# Editing a minibinder against a Kribbella MarR family regulator

The target was a MarR family winged helix-turn-helix transcriptional regulator from Kribbella.

Target sequence: MLNEAESRAWRNVAMMLHLVETMLERQVQREAGISHAHYKILVLLGDSPDRTLQLKALAQTLQFSISRISHAVTRLEGLGLVVRSPVPQVGKAFQATVTAAGLDVLRRVAPIQSEAIRQQIFGPLSSGEVELLDRIAVAIVGELAEPERP

Starting binder sequence: MKSPLEREFEAFLRRYEKYKRAWYAAVNSDDDDDDEEKKRRIAILGNLMIPMNPIRHAFERALEKEEEEQ

Folding the sequences together gives this model.
Amino acid sequence: MLNEAESRAWRNVAMMLHLVETMLERQVQREAGISHAHYKILVLLGDSPDRTLQLKALAQTLQFSISRISHAVTRLEGLGLVVRSPVPQVGKAFQATVTAAGLDVLRRVAPIQSEAIRQQIFGPLSSGEVELLDRIAVAIVGELAEPERP
Amino acid sequence: MKSPLEREFEAFLRRYEKYKRAWYAAVNSDDDDDDEEKKRRIAILGNLMIPMNPIRHAFERALEKEEEEQ
Repeated sequence: MLNEAESRAWRNVAMMLHLVETMLERQVQREAGISHAHYKILVLLGDSPDRTLQLKALAQTLQFSISRISHAVTRLEGLGLVVRSPVPQVGKAFQATVTAAGLDVLRRVAPIQSEAIRQQIFGPLSSGEVELLDRIAVAIVGELAEPERP
Repeated sequence: MKSPLEREFEAFLRRYEKYKRAWYAAVNSDDDDDDEEKKRRIAILGNLMIPMNPIRHAFERALEKEEEEQ
């Protein structure tokens, strides 16, 4: 059971996580007219060899169902940001490739997102608080993500 | 001679590229897709990379600005 200090901290952390996600979602919607999930697909494709990735890999990475990924890719195709194609010599498997227009979305949105993060998350913090926040985040992420952290 | 900003970007890129390589290797590994460790590794590595994207672009923007002021 959480003690009083832990309860208070958890409420603030939960609120912070929600508000940060909302900020990022609103910004992507405003700047590109897509959801944050669609934007993450573009990021993963842009970071992949030949800007191409199997839908399965997108689903595994984002922890979405293949059906949800397929629908998201269909939406992105309709916007001209992605092209779907069959994986060569793999029967029913499909891949997605980000287009030049999709890469332009990444280039336009990412610096605006970075500036919002600087102003709204780190702007109110001292350098010491930023360092402390980093140490706290590393500890929690390490516990939740990998038992054998680097 | 590289500026302090250029050095910082190079250090960031080495870490970013290391995670990308690990992620892509995990995605393409022969391990069973239902293996819990494979699923966990792919998700963790991918979600480490996604938030690094705006940081990369911020470095690129700052370096362009530094060059213009030269």

All structures and effects described here were predicted, and none was measured.

## Round 1

Binder Gly46, in helix 2, was changed to Ile. The glycine had only grazed target Leu44 and Thr61. This edit was predicted to be strongly deleterious. The isoleucine packed against both residues, but binder Asp33 and Ala43 lost their packing on target Lys56 and Gln63. A branched side chain here probably wedged the neighbouring surfaces apart.

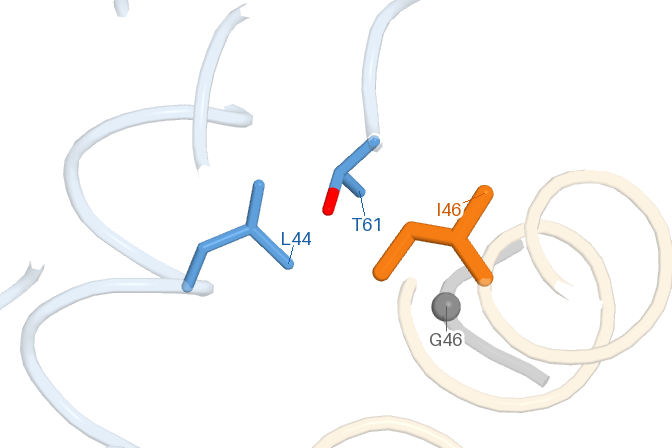
Gly46 to Ile beside target Leu44 and Thr61, with the old side chain gray, the new one orange and target residues blue. Only one of the repeated predictions is pictured each time, with dashes for its possible hydrogen bonds; the text follows the consensus of the predictions, so the two can differ.

## Round 2

Helix 2 of the binder received Glu37 to Pro, Ile44 to Gln and Ala58 to Tyr. Ile44 had packed on target Ala145, Ala58 had brushed target Ser114, and Glu37 had no stable partner. The variant scored below the starting design. Tyr58 packed on Ser114, but Gln44 only skimmed target Leu144, and binder Arg40 lost its hydrogen bond to the Ala145 backbone. Lost nonpolar packing or a proline-distorted helix could have been responsible.

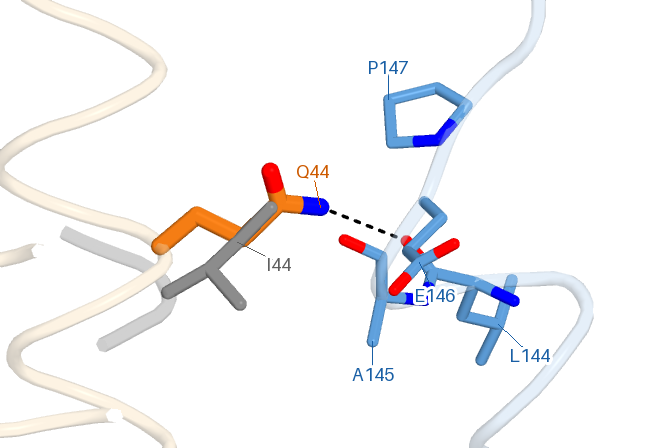
Ile44 to Gln near target Leu144, Ala145, Glu146 and Pro147.

## Round 3

The binder edits were Tyr16 to His, Arg40 to Met, Ile50 to Met and Arg56 to Tyr. Tyr16 and Arg56 had engaged target Asp47 by a hydrogen bond and a salt bridge, respectively. Arg40 had contacted target Ala145 and Pro147, and Ile50 target Lys40 and Leu44. Together, the edits were expected to reduce affinity sharply. Met50 additionally reached target Val43 and Leu62, but His16 scarcely met Asp47, and Met40 and Tyr56 found no partners. The polar losses may have outweighed the added packing.

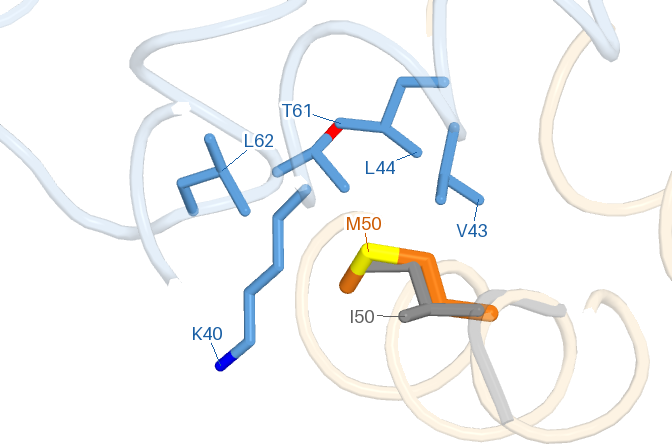
Ile50 to Met among target Lys40, Val43, Leu44, Thr61 and Leu62.

## Round 4

Binder Tyr24, which lay against target Pro49 from helix 1, became His. The edit was predicted to be neutral. Histidine kept that packing and hydrogen-bonded to the target Asp47 backbone, while binder Asp33 lost its hydrogen bond to target Gln60. Either ring apparently sufficed to cover the proline.

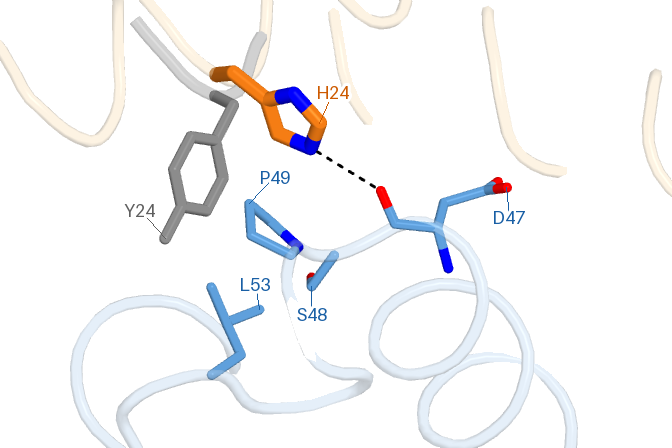
Tyr24 to His near target Asp47, Ser48, Pro49 and Leu53.

## Round 5

This round combined binder Arg41 to Met, Ala43 to Ser, Ile44 to Glu and Pro54 to Leu. Arg41 had no steady contact; Ala43 had touched target Gln63, Ile44 target Ala145, and Pro54 target Ala110 and Ser114. By the score, the result was inferior to the starting design. Met41 packed on target Pro147, Ser43 hydrogen-bonded to Gln63, and Leu54 reached target Gln113 and Ile117. However, Glu44 left Ala145, and binder Arg40 and Arg56 lost their polar links, which perhaps cost more than was gained.

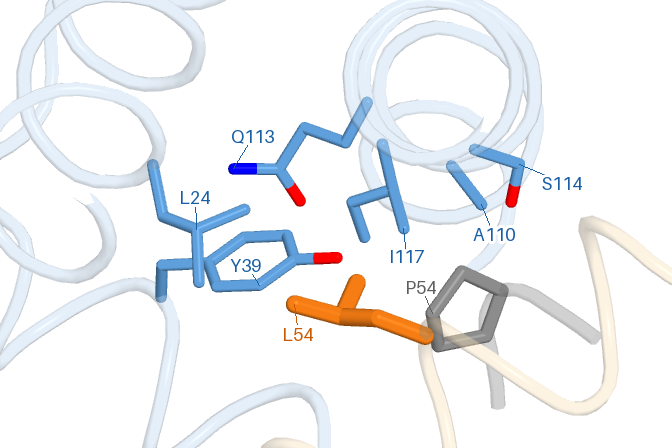
Pro54 to Leu near target Ala110, Gln113, Ser114 and Ile117.

## Round 6

The binder took Lys20 to His, Ile42 to Thr, Met49 to Tyr and Asn53 to Leu. Lys20 and, faintly, Met49 had touched target Asp47; Ile42 had rested on target Gln60 and Thr61, and Asn53 on target Val43. This combination scored far below the starting design. His20 and Tyr49 both hydrogen-bonded to Asp47, Thr42 kept its partners, and Leu53 added target Ala110 as binder Pro54 lost it. The contacts did not explain so large a decline.

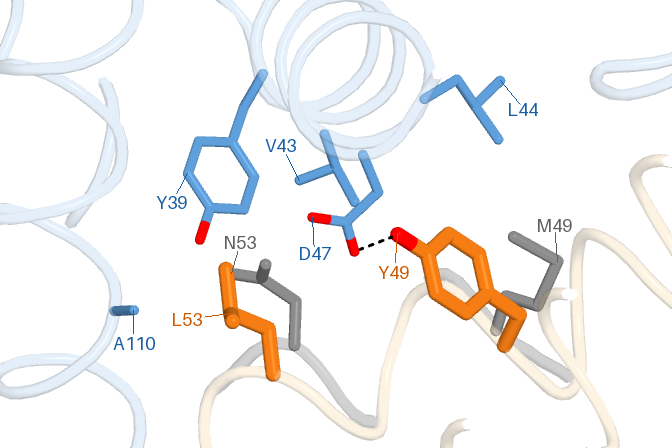
Asn53 to Leu and Met49 to Tyr near target Val43, Leu44, Asp47 and Ala110.

## Round 7

Binder Tyr24 to Leu, Arg40 to Glu, Ala43 to Arg and Arg56 to Lys were tested together. The original residues had contacted, in order, target Pro49, Ala145 and Pro147, Gln63, and Asp47. Affinity was expected to remain about the same. Leu24 and Arg43 retained the packing and Lys56 the salt bridge, whereas Glu40 kept only glancing contacts. Arg40 thus seemed dispensable in this combination, and lysine an adequate source of positive charge.

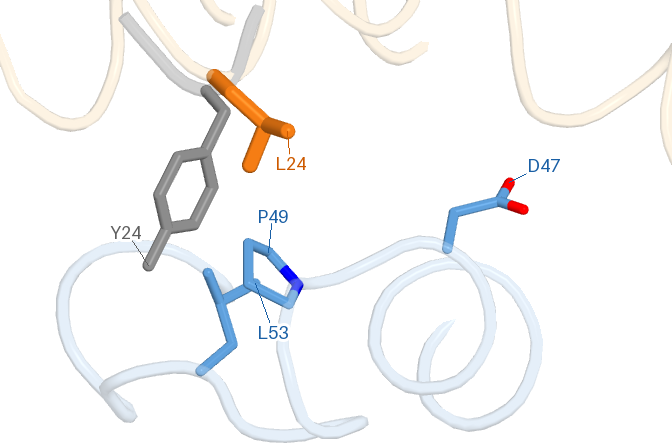
Tyr24 to Leu near target Asp47, Pro49 and Leu53.

## Round 8

Binder Asn53, a helix 2 residue resting on target Val43, was shortened to Ser. The variant scored level with the starting design. Serine still packed on Val43, with minor contact gains and losses elsewhere, suggesting that the amide was not needed.

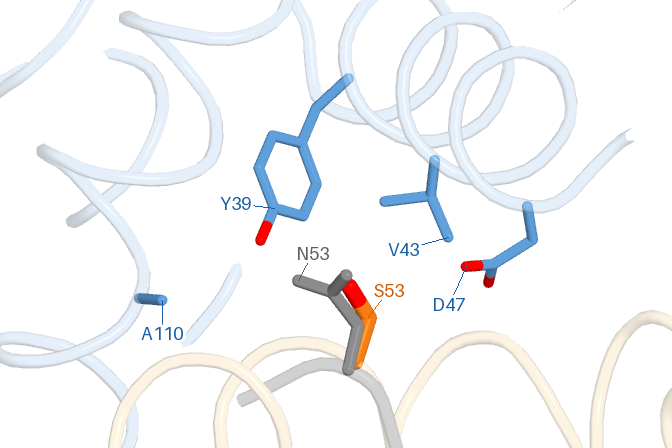
Asn53 to Ser near target Tyr39, Val43, Asp47 and Ala110.

## Round 9

Binder Trp23, in helix 1, was replaced by Ser. Its indole had packed on target Leu44, Leu53 and Thr61 and hydrogen-bonded to the threonine. A large reduction in affinity was expected, and the binder could no longer be placed reliably. Serine was presumably too small to cover this largely hydrophobic patch, implicating the tryptophan as an anchor.

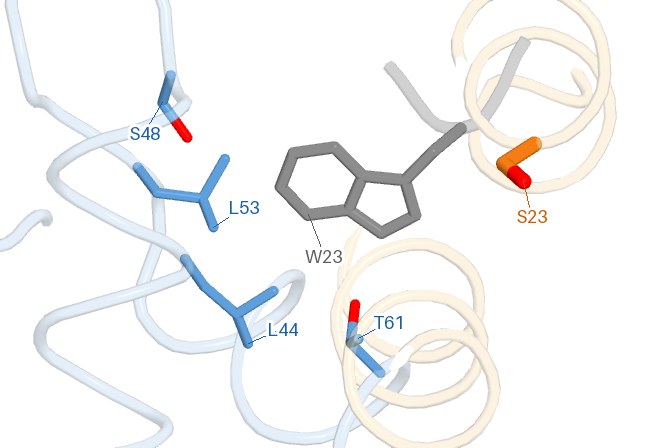
Trp23 to Ser, laid onto the earlier pose, near target Leu44, Ser48, Leu53 and Thr61.

## Round 10

Binder Tyr16, hydrogen-bonded to target Asp47, was changed to His on its own. The predicted effect was neutral. Histidine preserved the bond, although binder Arg56 lost its salt bridge to Asp47. This edit alone was therefore unlikely to account for round 3, and that bridge appeared not to be essential.

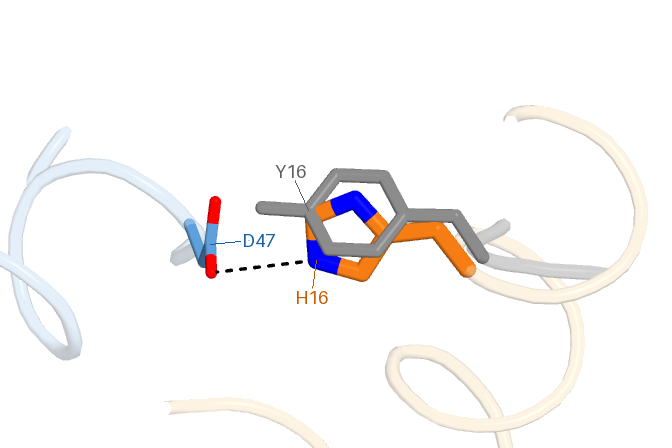
Tyr16 to His beside target Asp47.

## Round 11

The binder edits were Lys20 to Ala, Val27 to Ala, Arg40 to His and Ile42 to Val. Lys20 had packed on target Asp47, Val27 on target Ala57, Arg40 on target Pro147, and Ile42 on target Gln60 and Thr61. The set was predicted to be severely deleterious. No dependable binding mode emerged, so new contacts could not be assigned. Shrinking several interface side chains at once may have removed too much complementary surface.

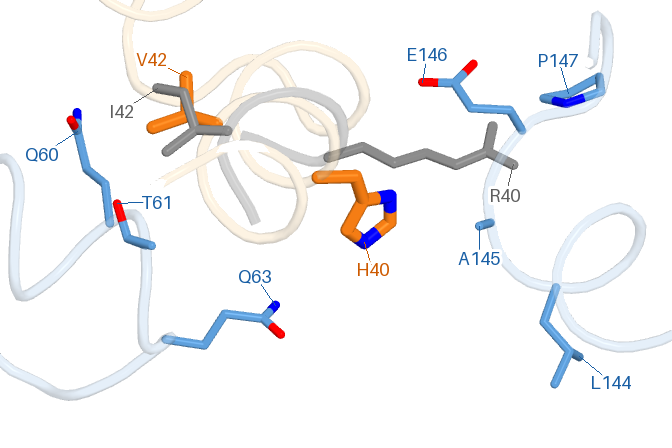
Arg40 to His and Ile42 to Val, laid onto the earlier pose, near target Gln60, Thr61, Ala145 and Pro147.

## Round 12

Binder Tyr24 to His was joined by Asp33 to Ala, Arg40 to Glu and Ile44 to Val. Asp33, in the loop, had formed a salt bridge with target Lys56 and a hydrogen bond with target Gln60. Tyr24 had touched target Pro49, and Arg40 and Ile44 target Ala145. The design was inferior to the starting one by the score. His24 again bonded to the target Asp47 backbone and Val44 held Ala145, but Ala33 lost both polar interactions and Glu40 had no partner. Since His24 and Glu40 had appeared in neutral variants, the missing loop carboxylate was a plausible cause.

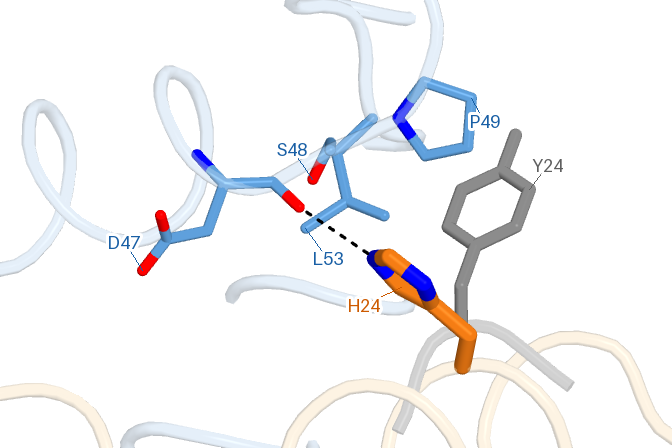
Tyr24 to His beside target Asp47, Ser48, Pro49 and Leu53.

## Round 13

Binder Pro54, which sat within helix 2 against target Ala110 and Ser114, became Val. This edit was expected to enhance affinity, and the variant became the best design so far. Valine packed on target Gln113 and Ser114, and binder Met49 settled against target Asp47. Restoring a backbone amide hydrogen probably regularized the helix while keeping a compact nonpolar contact. Leucine would also have restored it in round 5, but was larger and came with other edits.

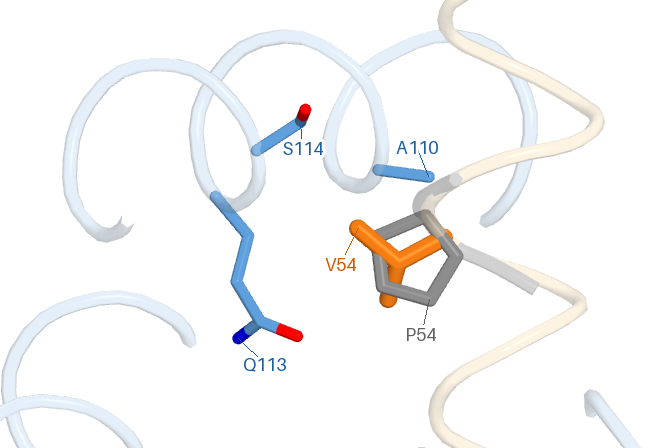
Pro54 to Val near target Ala110, Gln113 and Ser114.

## Round 14

The Val54 binder received Asp33 to Phe, Ile42 to Val, Ile50 to Tyr and Val54 to Ala. Asp33 had bonded to target Lys56 and Gln60, Ile42 had packed on target Gln60 and Thr61, Ile50 on target Lys40, and Val54 on target Gln113 and Ser114. The variant scored well below the best design so far, by a wide margin. Val42 kept its partners and Tyr50 added target Val43 and Leu44, but Phe33 made no lasting contact and Ala54 only light ones. Losses at the loop and position 54 may both have contributed.

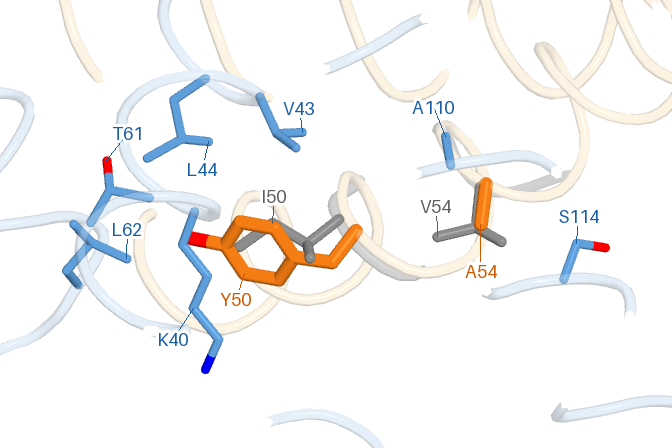
Ile50 to Tyr and Val54 to Ala near target Lys40, Val43, Leu44, Ala110 and Ser114.

## Round 15

Binder Tyr19 to Thr, Asn53 to Ser and His57 to Arg were introduced together. Tyr19 had no regular partner, Asn53 had touched target Val43, and His57 had packed on target Leu106, Arg107, Ala110 and Pro111. The combination was predicted to be beneficial, and all three edits were carried forward. Thr19 made no steady contact, while Ser53 hydrogen-bonded to target Asp47 and Arg57 formed a salt bridge with it, still packing on Leu106 and Ala110. Better pairing of that carboxylate may have helped, although Ser53 alone had been neutral in round 8.

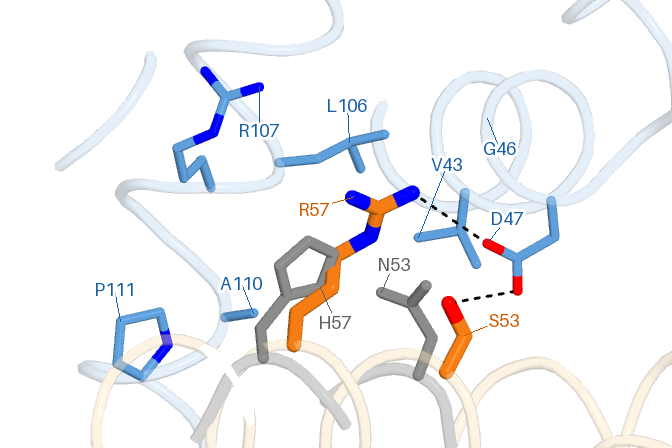
His57 to Arg and Asn53 to Ser near target Val43, Asp47, Leu106 and Ala110.

## Round 16

The next binder edits were Asp33 to Glu, Arg40 to Phe, Asn47 to Tyr and Arg57 to Gln. Asp33 and Arg57 had formed salt bridges with target Lys56 and Asp47, and Arg40 and Asn47 had hydrogen-bonded to the target backbone at Ala145 and Thr61. Relative to the best design so far, this set was expected to reduce affinity. Only the Lys56 bridge survived among those four interactions. Gln57 bonded to the backbone of target Arg107, whose side chain gained both an attractive and a repulsive binder neighbour, Glu64 and Arg61. The net polar loss was a likely cause.

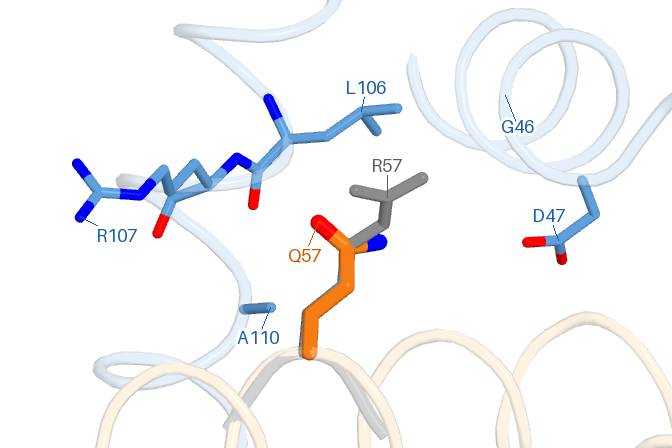
Arg57 to Gln near target Gly46, Asp47, Leu106, Arg107 and Ala110.

## Round 17

The binder was given Tyr16 to Phe, Tyr24 to His, Ala43 to Val and Met49 to Val. Tyr16 had hydrogen-bonded to target Asp47, Tyr24 had packed on target Pro49 and Leu53, Ala43 had met target Gln63, and Met49 had grazed target Leu44 and Asp47. This variant was superior by the score and became the best design so far. Phe16 packed on Asp47, His24 bonded to its backbone, and both valines kept their predecessors' contacts. Binder Lys20 replaced Arg57 as a salt-bridge partner of Asp47. That rearrangement may have helped, but no single edit could be credited.

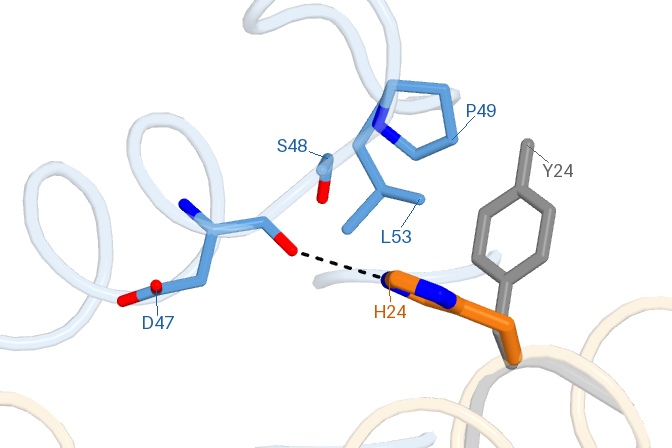
Tyr24 to His shown with target Asp47, Ser48, Pro49 and Leu53.

## Round 18

This round tested binder Phe12 to His, Asp31 to Glu and Asn47 to Gln. Only Asn47 had a steady contact, a hydrogen bond to the target Thr61 backbone. The edits were predicted to be neutral and were not retained. Gln47 kept the bond, suggesting that either amide could serve, and His12 and Glu31 found no partners. Binder Lys20 lost its bridge to target Asp47 without evident cost.

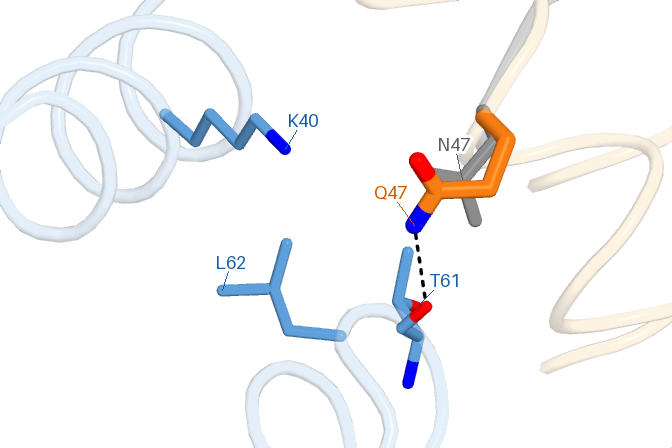
Asn47 to Gln near target Lys40, Thr61 and Leu62.

## Round 19

Helix 2 of the binder received Val43 to Phe, Ile50 to Leu and Arg56 to Tyr. Val43 had packed on target Gln63 and Ile50 on target Lys40, Val43 and Leu44, while Arg56 had paired with target Asp47. The result scored below the best design so far. Phe43 and Leu50 kept the same partners, but Tyr56 had none, and binder Phe16 lost Asp47. As in round 3, removing positive charge beside that aspartate may have been costly.

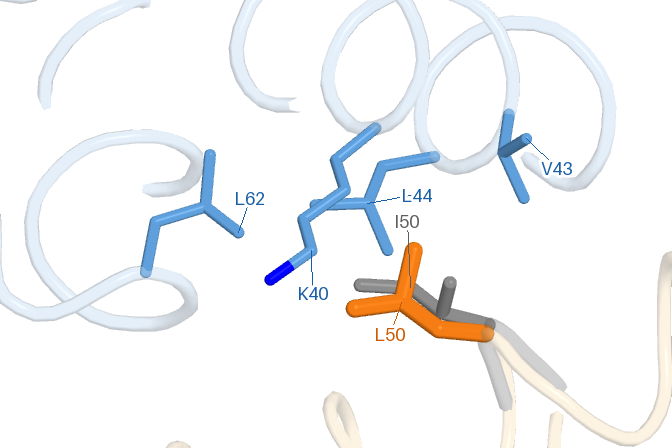
Ile50 to Leu among target Lys40, Val43, Leu44 and Leu62.

## Final design and target preferences

The best design overall came from round 17. It combined the edits of rounds 13, 15 and 17, scored far above the starting binder, and had a confidently predicted interface.

Final binder sequence: MKSPLEREFEAFLRRFEKTKRAWHAAVNSDDDDDDEEKKRRIVILGNLVIPMSVIRRAFERALEKEEEEQ

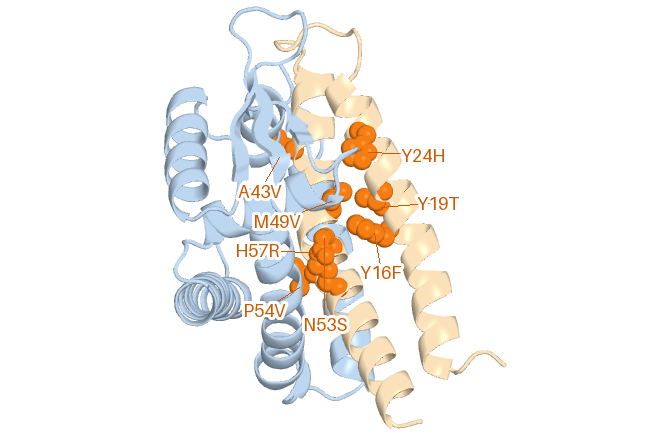
The final complex, with the target pale blue, the binder pale orange and side chains differing from the start as orange spheres.

The predictions favored a large aromatic residue, binder Trp23, over target Leu44, Leu53 and Thr61, with little bulk at nearby binder Gly46. Facing target Ala110 and Gln113, they preferred valine to proline at binder position 54. These preferences rested on single edits.

Combined edits gave weaker evidence for positive charges and hydrogen-bond donors around target Asp47, supplied by binder Lys20, His24, Ser53 and Arg56, although individual bridges were expendable. They also favored a carboxylate at binder position 33 for target Lys56 and an amide at position 47 for the target Thr61 backbone. Every variant replacing binder Ile42, Ile44 or Ile50 scored lower, always alongside other edits.

The predictions argued against shrinking the tryptophan, putting a bulky residue at Gly46, or exchanging the binder's charges at positions 33 and 56 for uncharged side chains. Additional contacts alone did not reliably improve predicted affinity.